Mutating a minibinder against a Comamonadaceae hydrolase

The target is a hydrolase from Comamonadaceae.

Target sequence: MLNTDRDSPLLFLDLDDVLCLNRPYGGRHLQLTPRPPDLYQRIWSVPAIEALQQVLREARPQVVLTTSWLSFLDLAAARQLFELTGLAQLSQALHPDGEAPQLRGQTRLEAIDAWLRRHAWTGKYAIIDDLLSGTGLRRSRHEKSGRLVLCEVDVGLSQVHVPQLLKALTS

Starting binder sequence: SKLTKEEREKNRAIILIFFYGVLKFIAQEFGSPTQEDIEKIMAEFAKMSSKQQKKMLRDLIKELKKLGGDPEAIRILESLVDMVD

The two are predicted to dock like this:
Amino acid sequence: MLNTDRDSPLLFLDLDDVLCLNRPYGGRHLQLTPRPPDLYQRIWSVPAIEALQQVLREARPQVVLTTSWLSFLDLAAARQLFELTGLAQLSQALHPDGEAPQLRGQTRLEAIDAWLRRHAWTGKYAIIDDLLSGTGLRRSRHEKSGRLVLCEVDVGLSQVHVPQLLKALTS
Amino acid sequence: SKLTKEEREKNRAIILIFFYGVLKFIAQEFGSPTQEDIEKIMAEFAKMSSKQQKKMLRDLIKELKKLGGDPEAIRILESLVDMVD
């Protein structure tokens, strides 16, 4: 079931260094050799998935992906990937316009602001990104209003971030 | 590999999803292959042995590096080589 309720909050969601700490993309572990052969079988961080699923369950947001994976996967492929890998709840939470594309030369902040402007969004929202890919988000109006979570590289999302996310998504 | 049958099948599906995505990206970047060619490439890739799949991916990586292809597309392909069992 797609979440199209304009009263539902938005969750802008990155994947690398948020949900995924391993290959195929985005991890600093490419610089380490040898890579463990089972990294791709464990695509998602368990703590991150548990935290995300709690947020999805409790706040029931509409999810907009901000990941660089969107250069290679359209939304249908992303849904398929999520369903194959145990994230069916995320697949079903995707907004119908569930991509915030980052054009060449844009910061992540600019991509998110373009989405919000395009939809004239005045509702509740939160942003989950990481310290490296989340360009422009530190010291932004989103951070100042308590709507931003920036995950540490190689640590990702966890239960420590859930209270702030739920507060942003419900107030 | 120490993967169960179910894990191997999921791994294979993930490989196909990303490989298809990279081929579409290459088509947009370079004007080829066509969508019809992409479908043929994917069908052939799916039938290949692991050794053949790795060789195809490595050959594509070599060509993209030569052509100055997108670094992230190359990194994805390199990850796919490692995922092929």

All structures and outcomes described here are computed predictions, not laboratory measurements.

The first trial makes E7Q in the binder's first helix, where the glutamate has no lasting contact with the target. As a result, predicted affinity increases. Q7 forms a backbone hydrogen bond with target Q41, and binder N11 gains hydrogen bonds to Q41 and the target backbone at P37. These contacts do not single out the new side chain, so the benefit may be indirect. The mutant becomes the incumbent, the best design so far and the basis for the next trial.

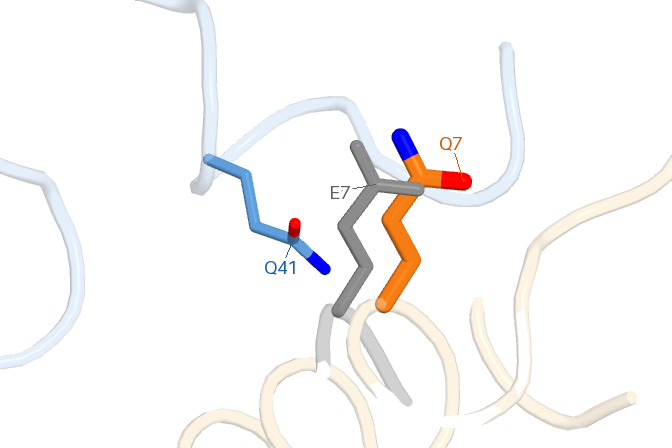
E7Q beside target Q41, with the old side chain in gray, the new one in orange and the target in blue. Dashes in these pictures mark polar contacts in a single prediction; a bond that most other predictions lack is treated as absent in the text.

L3F+F25L changes a loop leucine lying against target P37 and D38, and a first-helix phenylalanine resting on target F72. The binder is predicted to underperform the incumbent by a wide margin. Both positions keep their partners, but the binder shifts, losing hydrogen bonds from its Q7 and N11. The effects of the two mutations cannot be separated here.

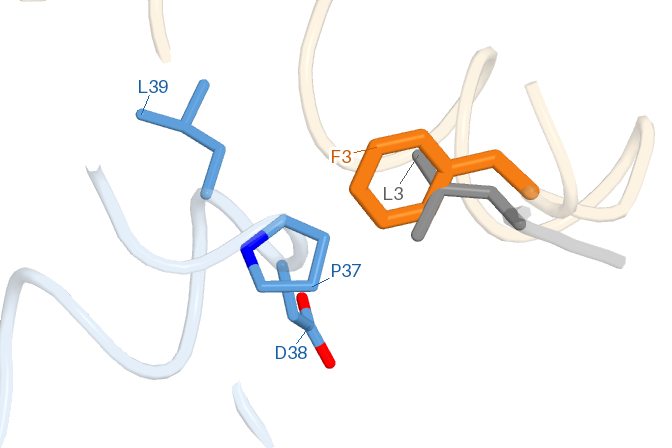
L3F with target P37, D38 and L39.

S79D replaces a fourth-helix serine that hydrogen-bonds to target Y40. The mutant is expected to bind more avidly than the incumbent, and is carried forward. Aspartate preserves that bond, contacts target L39 and forms a salt bridge with target R35, while binder E72 gains another with target R28. A negative charge probably suits this arginine-bearing loop.

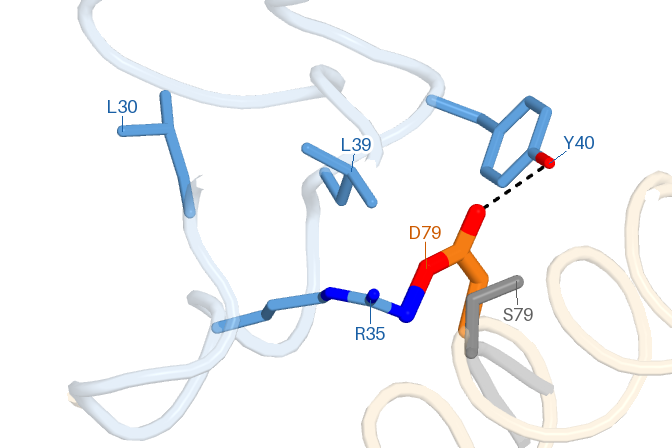
S79D with target L30, R35, L39 and Y40.

F25M puts methionine in place of the binder ring that covers target S71 and F72. Computed affinity decreases. Methionine retains F72 but no longer lies against S71, and contacts with target L73 and L81 are lost elsewhere, although binder Q28 gains a hydrogen bond to the S71 backbone. A flexible chain may fit this surface less well than a flat ring.

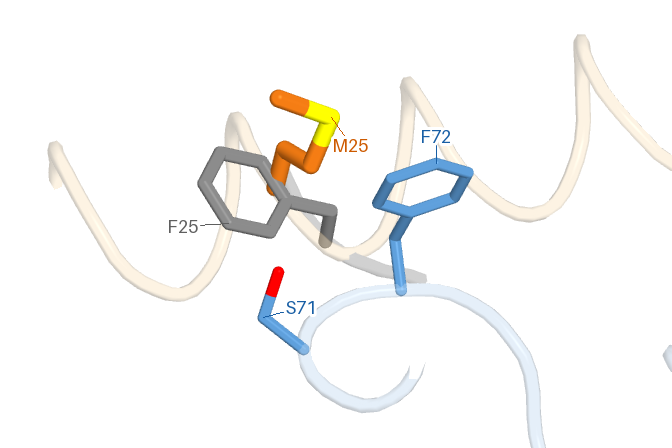
F25M beside target S71 and F72.

D79R reverses the charge of the binder aspartate that engages target R35, L39 and Y40. In the prediction, this binder falls far short of the incumbent. The arginine turns to target D16 for a salt bridge and N22 for a hydrogen bond, and the binder moves, giving up its bonds to target Q41. Repulsion from R35 is a likely cause.

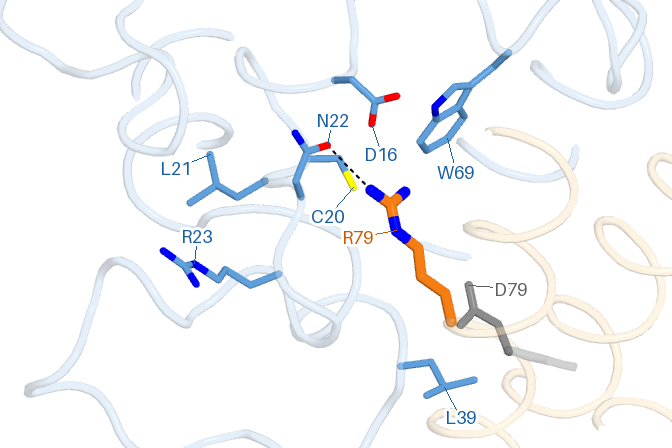
D79R among target residues including D16, N22, R23 and L39.

I76W enlarges a fourth-helix residue that sits against target F72. The mutant is expected to bind less avidly than the incumbent. Tryptophan adds target P24 and W69 as partners, but the binder is displaced, and its E72 loses the salt bridge to target R28. The ring seems too bulky to fit without disturbing other contacts.

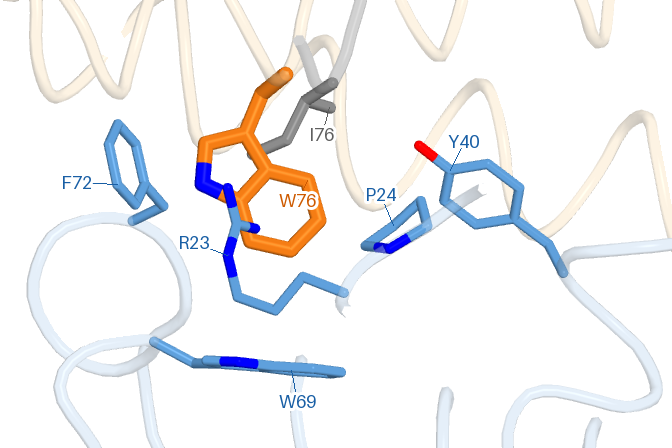
I76W with target P24, W69, F72 and nearby residues.

L3Y changes only the binder's loop leucine, next to target P37 and D38. As a result, modelled affinity drops. Tyrosine hydrogen-bonds to the P37 backbone but lets go of D38, and the salt bridge from binder E72 to target R28 disappears. The added bond apparently does not repay these losses.

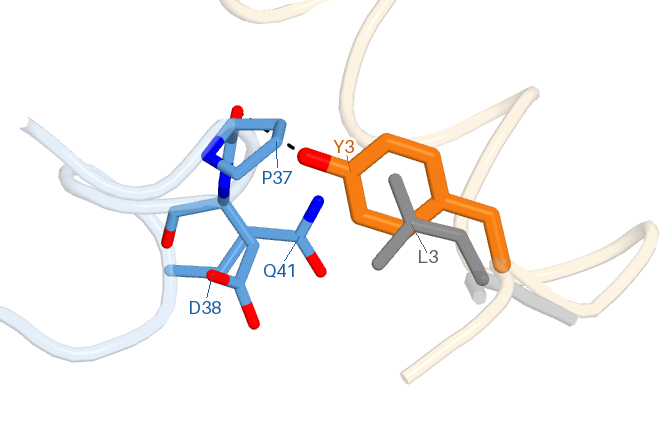
L3Y with target P37, D38 and Q41.

F18W alters a first-helix ring surrounded by target Y40, W69, L73 and L81. The binder is predicted to outperform the incumbent, and takes its place. Tryptophan keeps all these partners and also reaches target F72. Its broader ring probably fills this aromatic and aliphatic patch more completely.

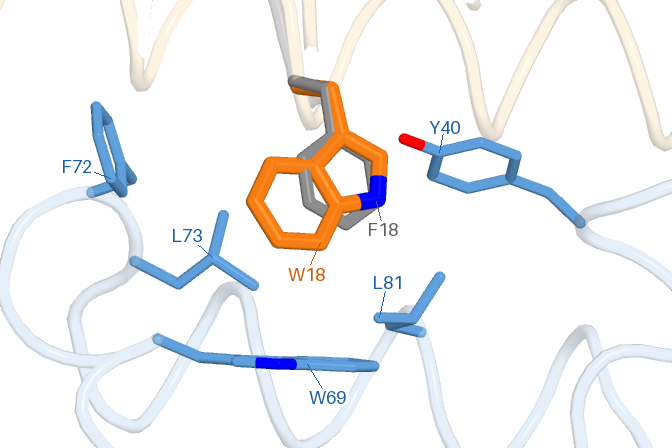
F18W amid target Y40, W69, F72, L73 and L81.

W18N puts a small amide where the binder's tryptophan spans that patch. The mutant is expected to bind less tightly than the incumbent. Of the former partners, asparagine keeps only target Y40, hydrogen-bonding to its backbone, and the binder adopts a different orientation. This suggests that the large ring anchors the arrangement.

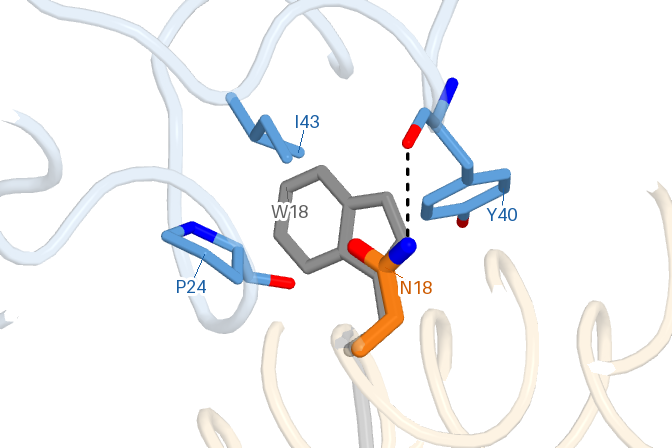
W18N with target P24, Y40 and I43, the old binder laid onto the new pose.

A73I adds bulk to a fourth-helix alanine touching target F72. Predicted affinity decreases. Isoleucine still meets F72, but binder V22 no longer does. The branched side chain may crowd a ring that several binder residues share.

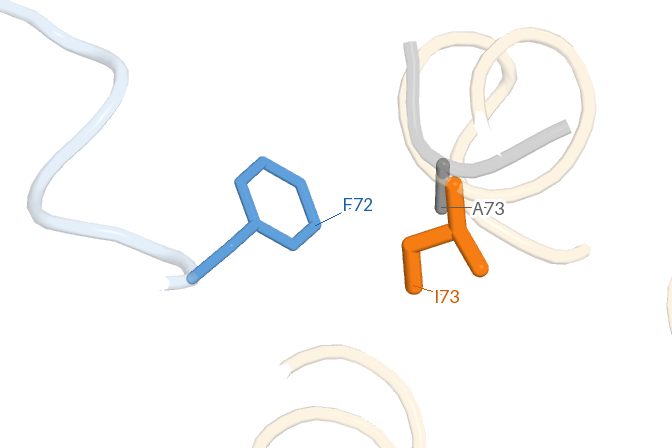
A73I beside target F72.

R75N+D82A changes two fourth-helix residues: an arginine close to the like charge of target R23, and an aspartate salt-bridged to target R35. The binder outperforms the incumbent in the prediction, and both mutations are kept. N75 hydrogen-bonds to R35 through backbone and side chain, A82 rests against R35, and binder W18 gains a hydrogen bond to target Y40. Relief of repulsion and the new bonds plausibly outweigh the lost salt bridge, though neither mutation can be credited alone.

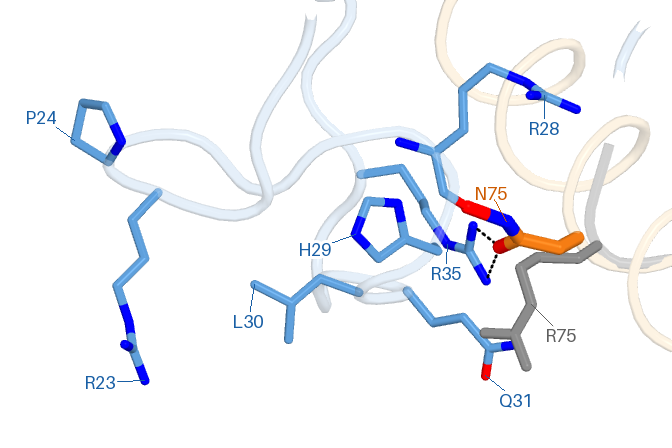
R75N with target R23, R28, R35 and neighboring residues.

F25H offers a smaller, more polar ring where the binder's phenylalanine meets target S71 and F72. The mutant is expected to bind about as well as the incumbent, which stays. Histidine maintains contact with F72 and hydrogen-bonds to the S71 backbone. Set beside the methionine result, this suggests that ring shape matters more here than hydrophobicity.

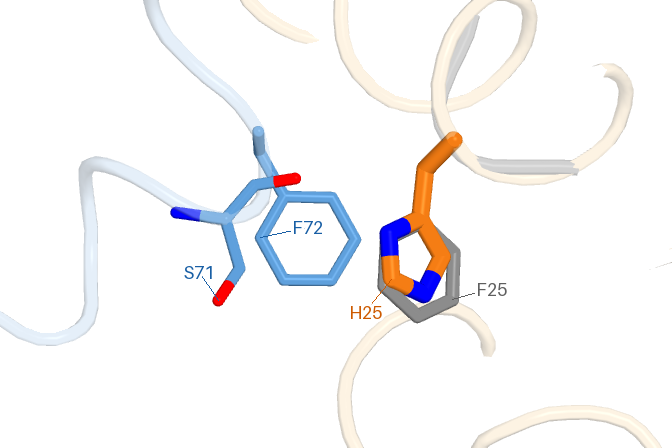
F25H beside target S71 and F72.

N11Q lengthens the first-helix amide that hydrogen-bonds to target Q41 and the P37 backbone. As a result, computed affinity falls. Glutamine makes neither bond and only grazes Q41, while binder W18 and N75 also lose hydrogen bonding. The functional group is unchanged, so the extra methylene probably puts it out of register.

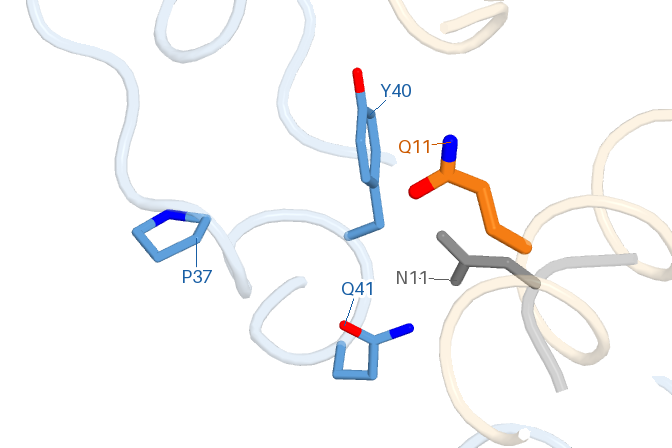
N11Q with target P37, Y40 and Q41.

I14L+M83Y replaces a first-helix isoleucine nestled against target Y40, L81 and L84, and a fourth-helix methionine that also touches Y40. The binder is predicted to underperform the incumbent badly. L14 adds target T85 and Y83 adds target L30 and L39, yet the binder slides and its W18 parts from Y40. Crowding around Y40 is a possible reason, and either mutation could be responsible.

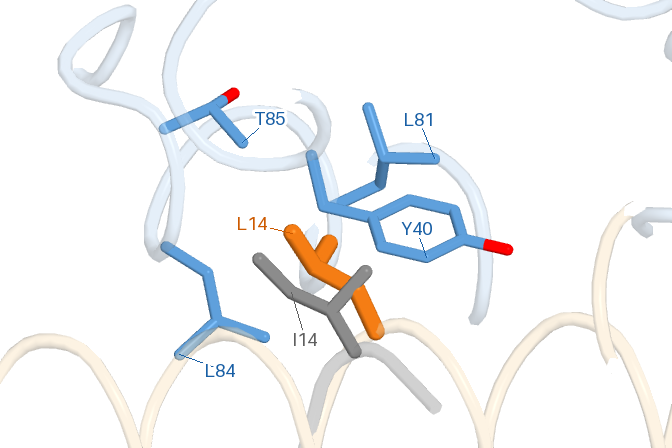
I14L with target Y40, L81, L84 and T85.

Q7E restores the binder's original glutamate where glutamine now leans on target Q41. The mutant is expected to bind much as the incumbent does, and Q7 is retained. Glutamate makes the same contact. The earlier advantage of glutamine may therefore have depended on the rest of the design, which has since changed.

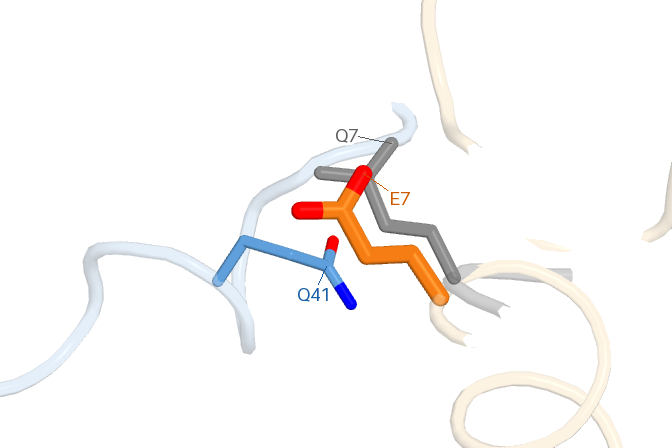
Q7E beside target Q41.

D70Y+D79L removes two binder carboxylates, one in a loop that just brushes target F72, the other paired with target R35 and touching L39. Predicted affinity decreases. Y70 finds no stable partner, L79 contacts target L30 instead, and binder N75 loses its backbone bond to R35. Loss of the salt bridge would fit the other results at position 79, but D70Y may contribute.

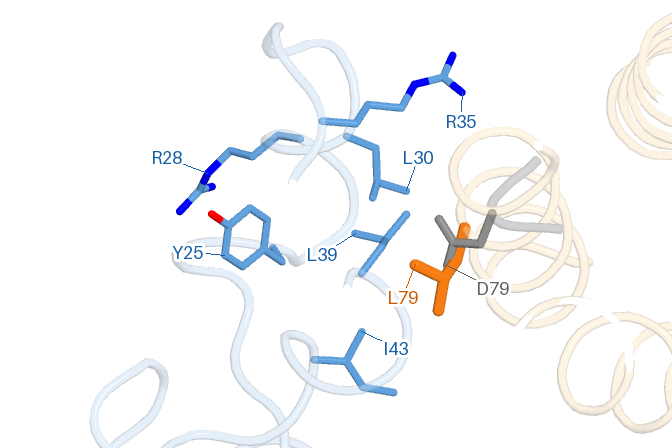
D79L with target L30, R35, L39 and surrounding residues.

W18D places a charge where the binder's tryptophan hydrogen-bonds to target Y40 and covers W69, F72, L73 and L81. The modelled binder performs far below the incumbent. It docks differently, with the aspartate merely skimming target Y25. A short carboxylate presumably cannot fill the hydrophobic patch and would be costly to bury there.

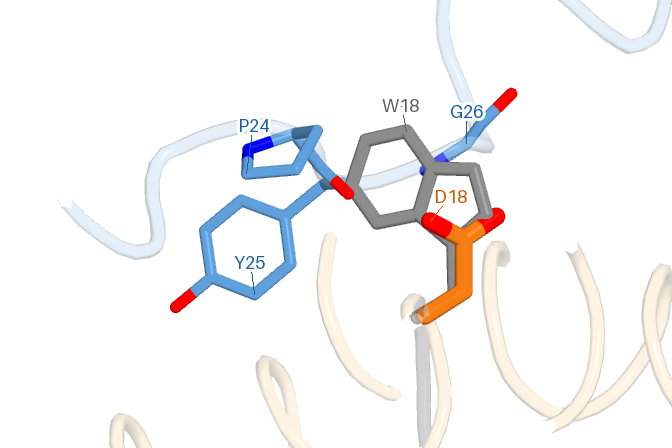
W18D with target P24, Y25 and G26, the old binder laid onto the new pose.

I76L swaps the binder isoleucine against target F72 for its isomer. The mutant is expected to bind about as avidly as the incumbent, and is not adopted. Leucine keeps the F72 contact. Given the tryptophan result, size seems to matter more at this position than branching.

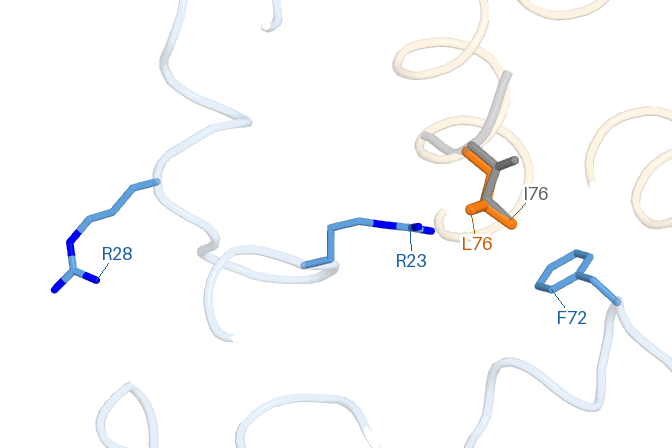
I76L with target R23, R28 and F72.

The best design overall is E7Q+F18W+R75N+S79D+D82A. It is predicted to bind far better than the starting design, and its interface is modelled with confidence.

Final binder sequence: SKLTKEQREKNRAIILIWFYGVLKFIAQEFGSPTQEDIEKIMAEFAKMSSKQQKKMLRDLIKELKKLGGDPEAINILEDLVAMVD

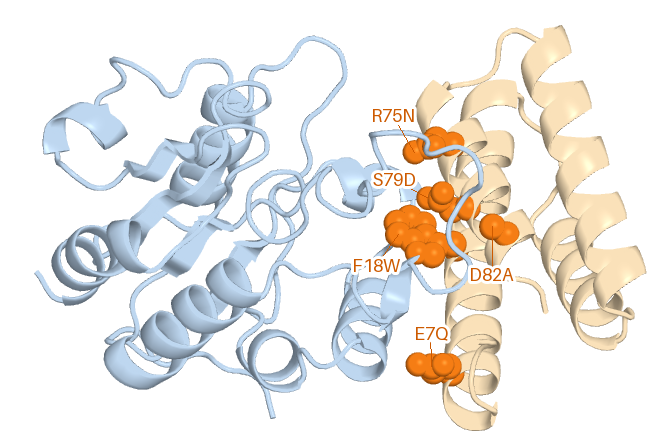
The final complex, with the target in pale blue, the binder in pale orange and the side chains that differ from the start as orange spheres.

Against this target, the predictions favor a large aromatic anchor at binder position 18, with tryptophan the best of those tried, set among target Y40, W69, F72, L73 and L81 and flanked by binder I14 and M83. Around target F72, they favor a ring at binder position 25 (phenylalanine or histidine), a small residue at 73 and a medium aliphatic one at 76.

At the polar edge, they favor aspartate at binder position 79 to pair with target R35, supported by binder E78 and by N75 and A82 taken together. Position 11 is better served by asparagine than by glutamine for bonding to target P37 and Q41. Position 7 accepts glutamine or glutamate in the final setting, and position 3 does better with leucine than with tyrosine.

The predictions argue against a small polar or acidic residue at 18, a positive charge at 79, and extra bulk at 73 or 76. They also caution against judging a mutation by its own new contacts, since several side chains that find additional partners do so while the rest of the interface loosens.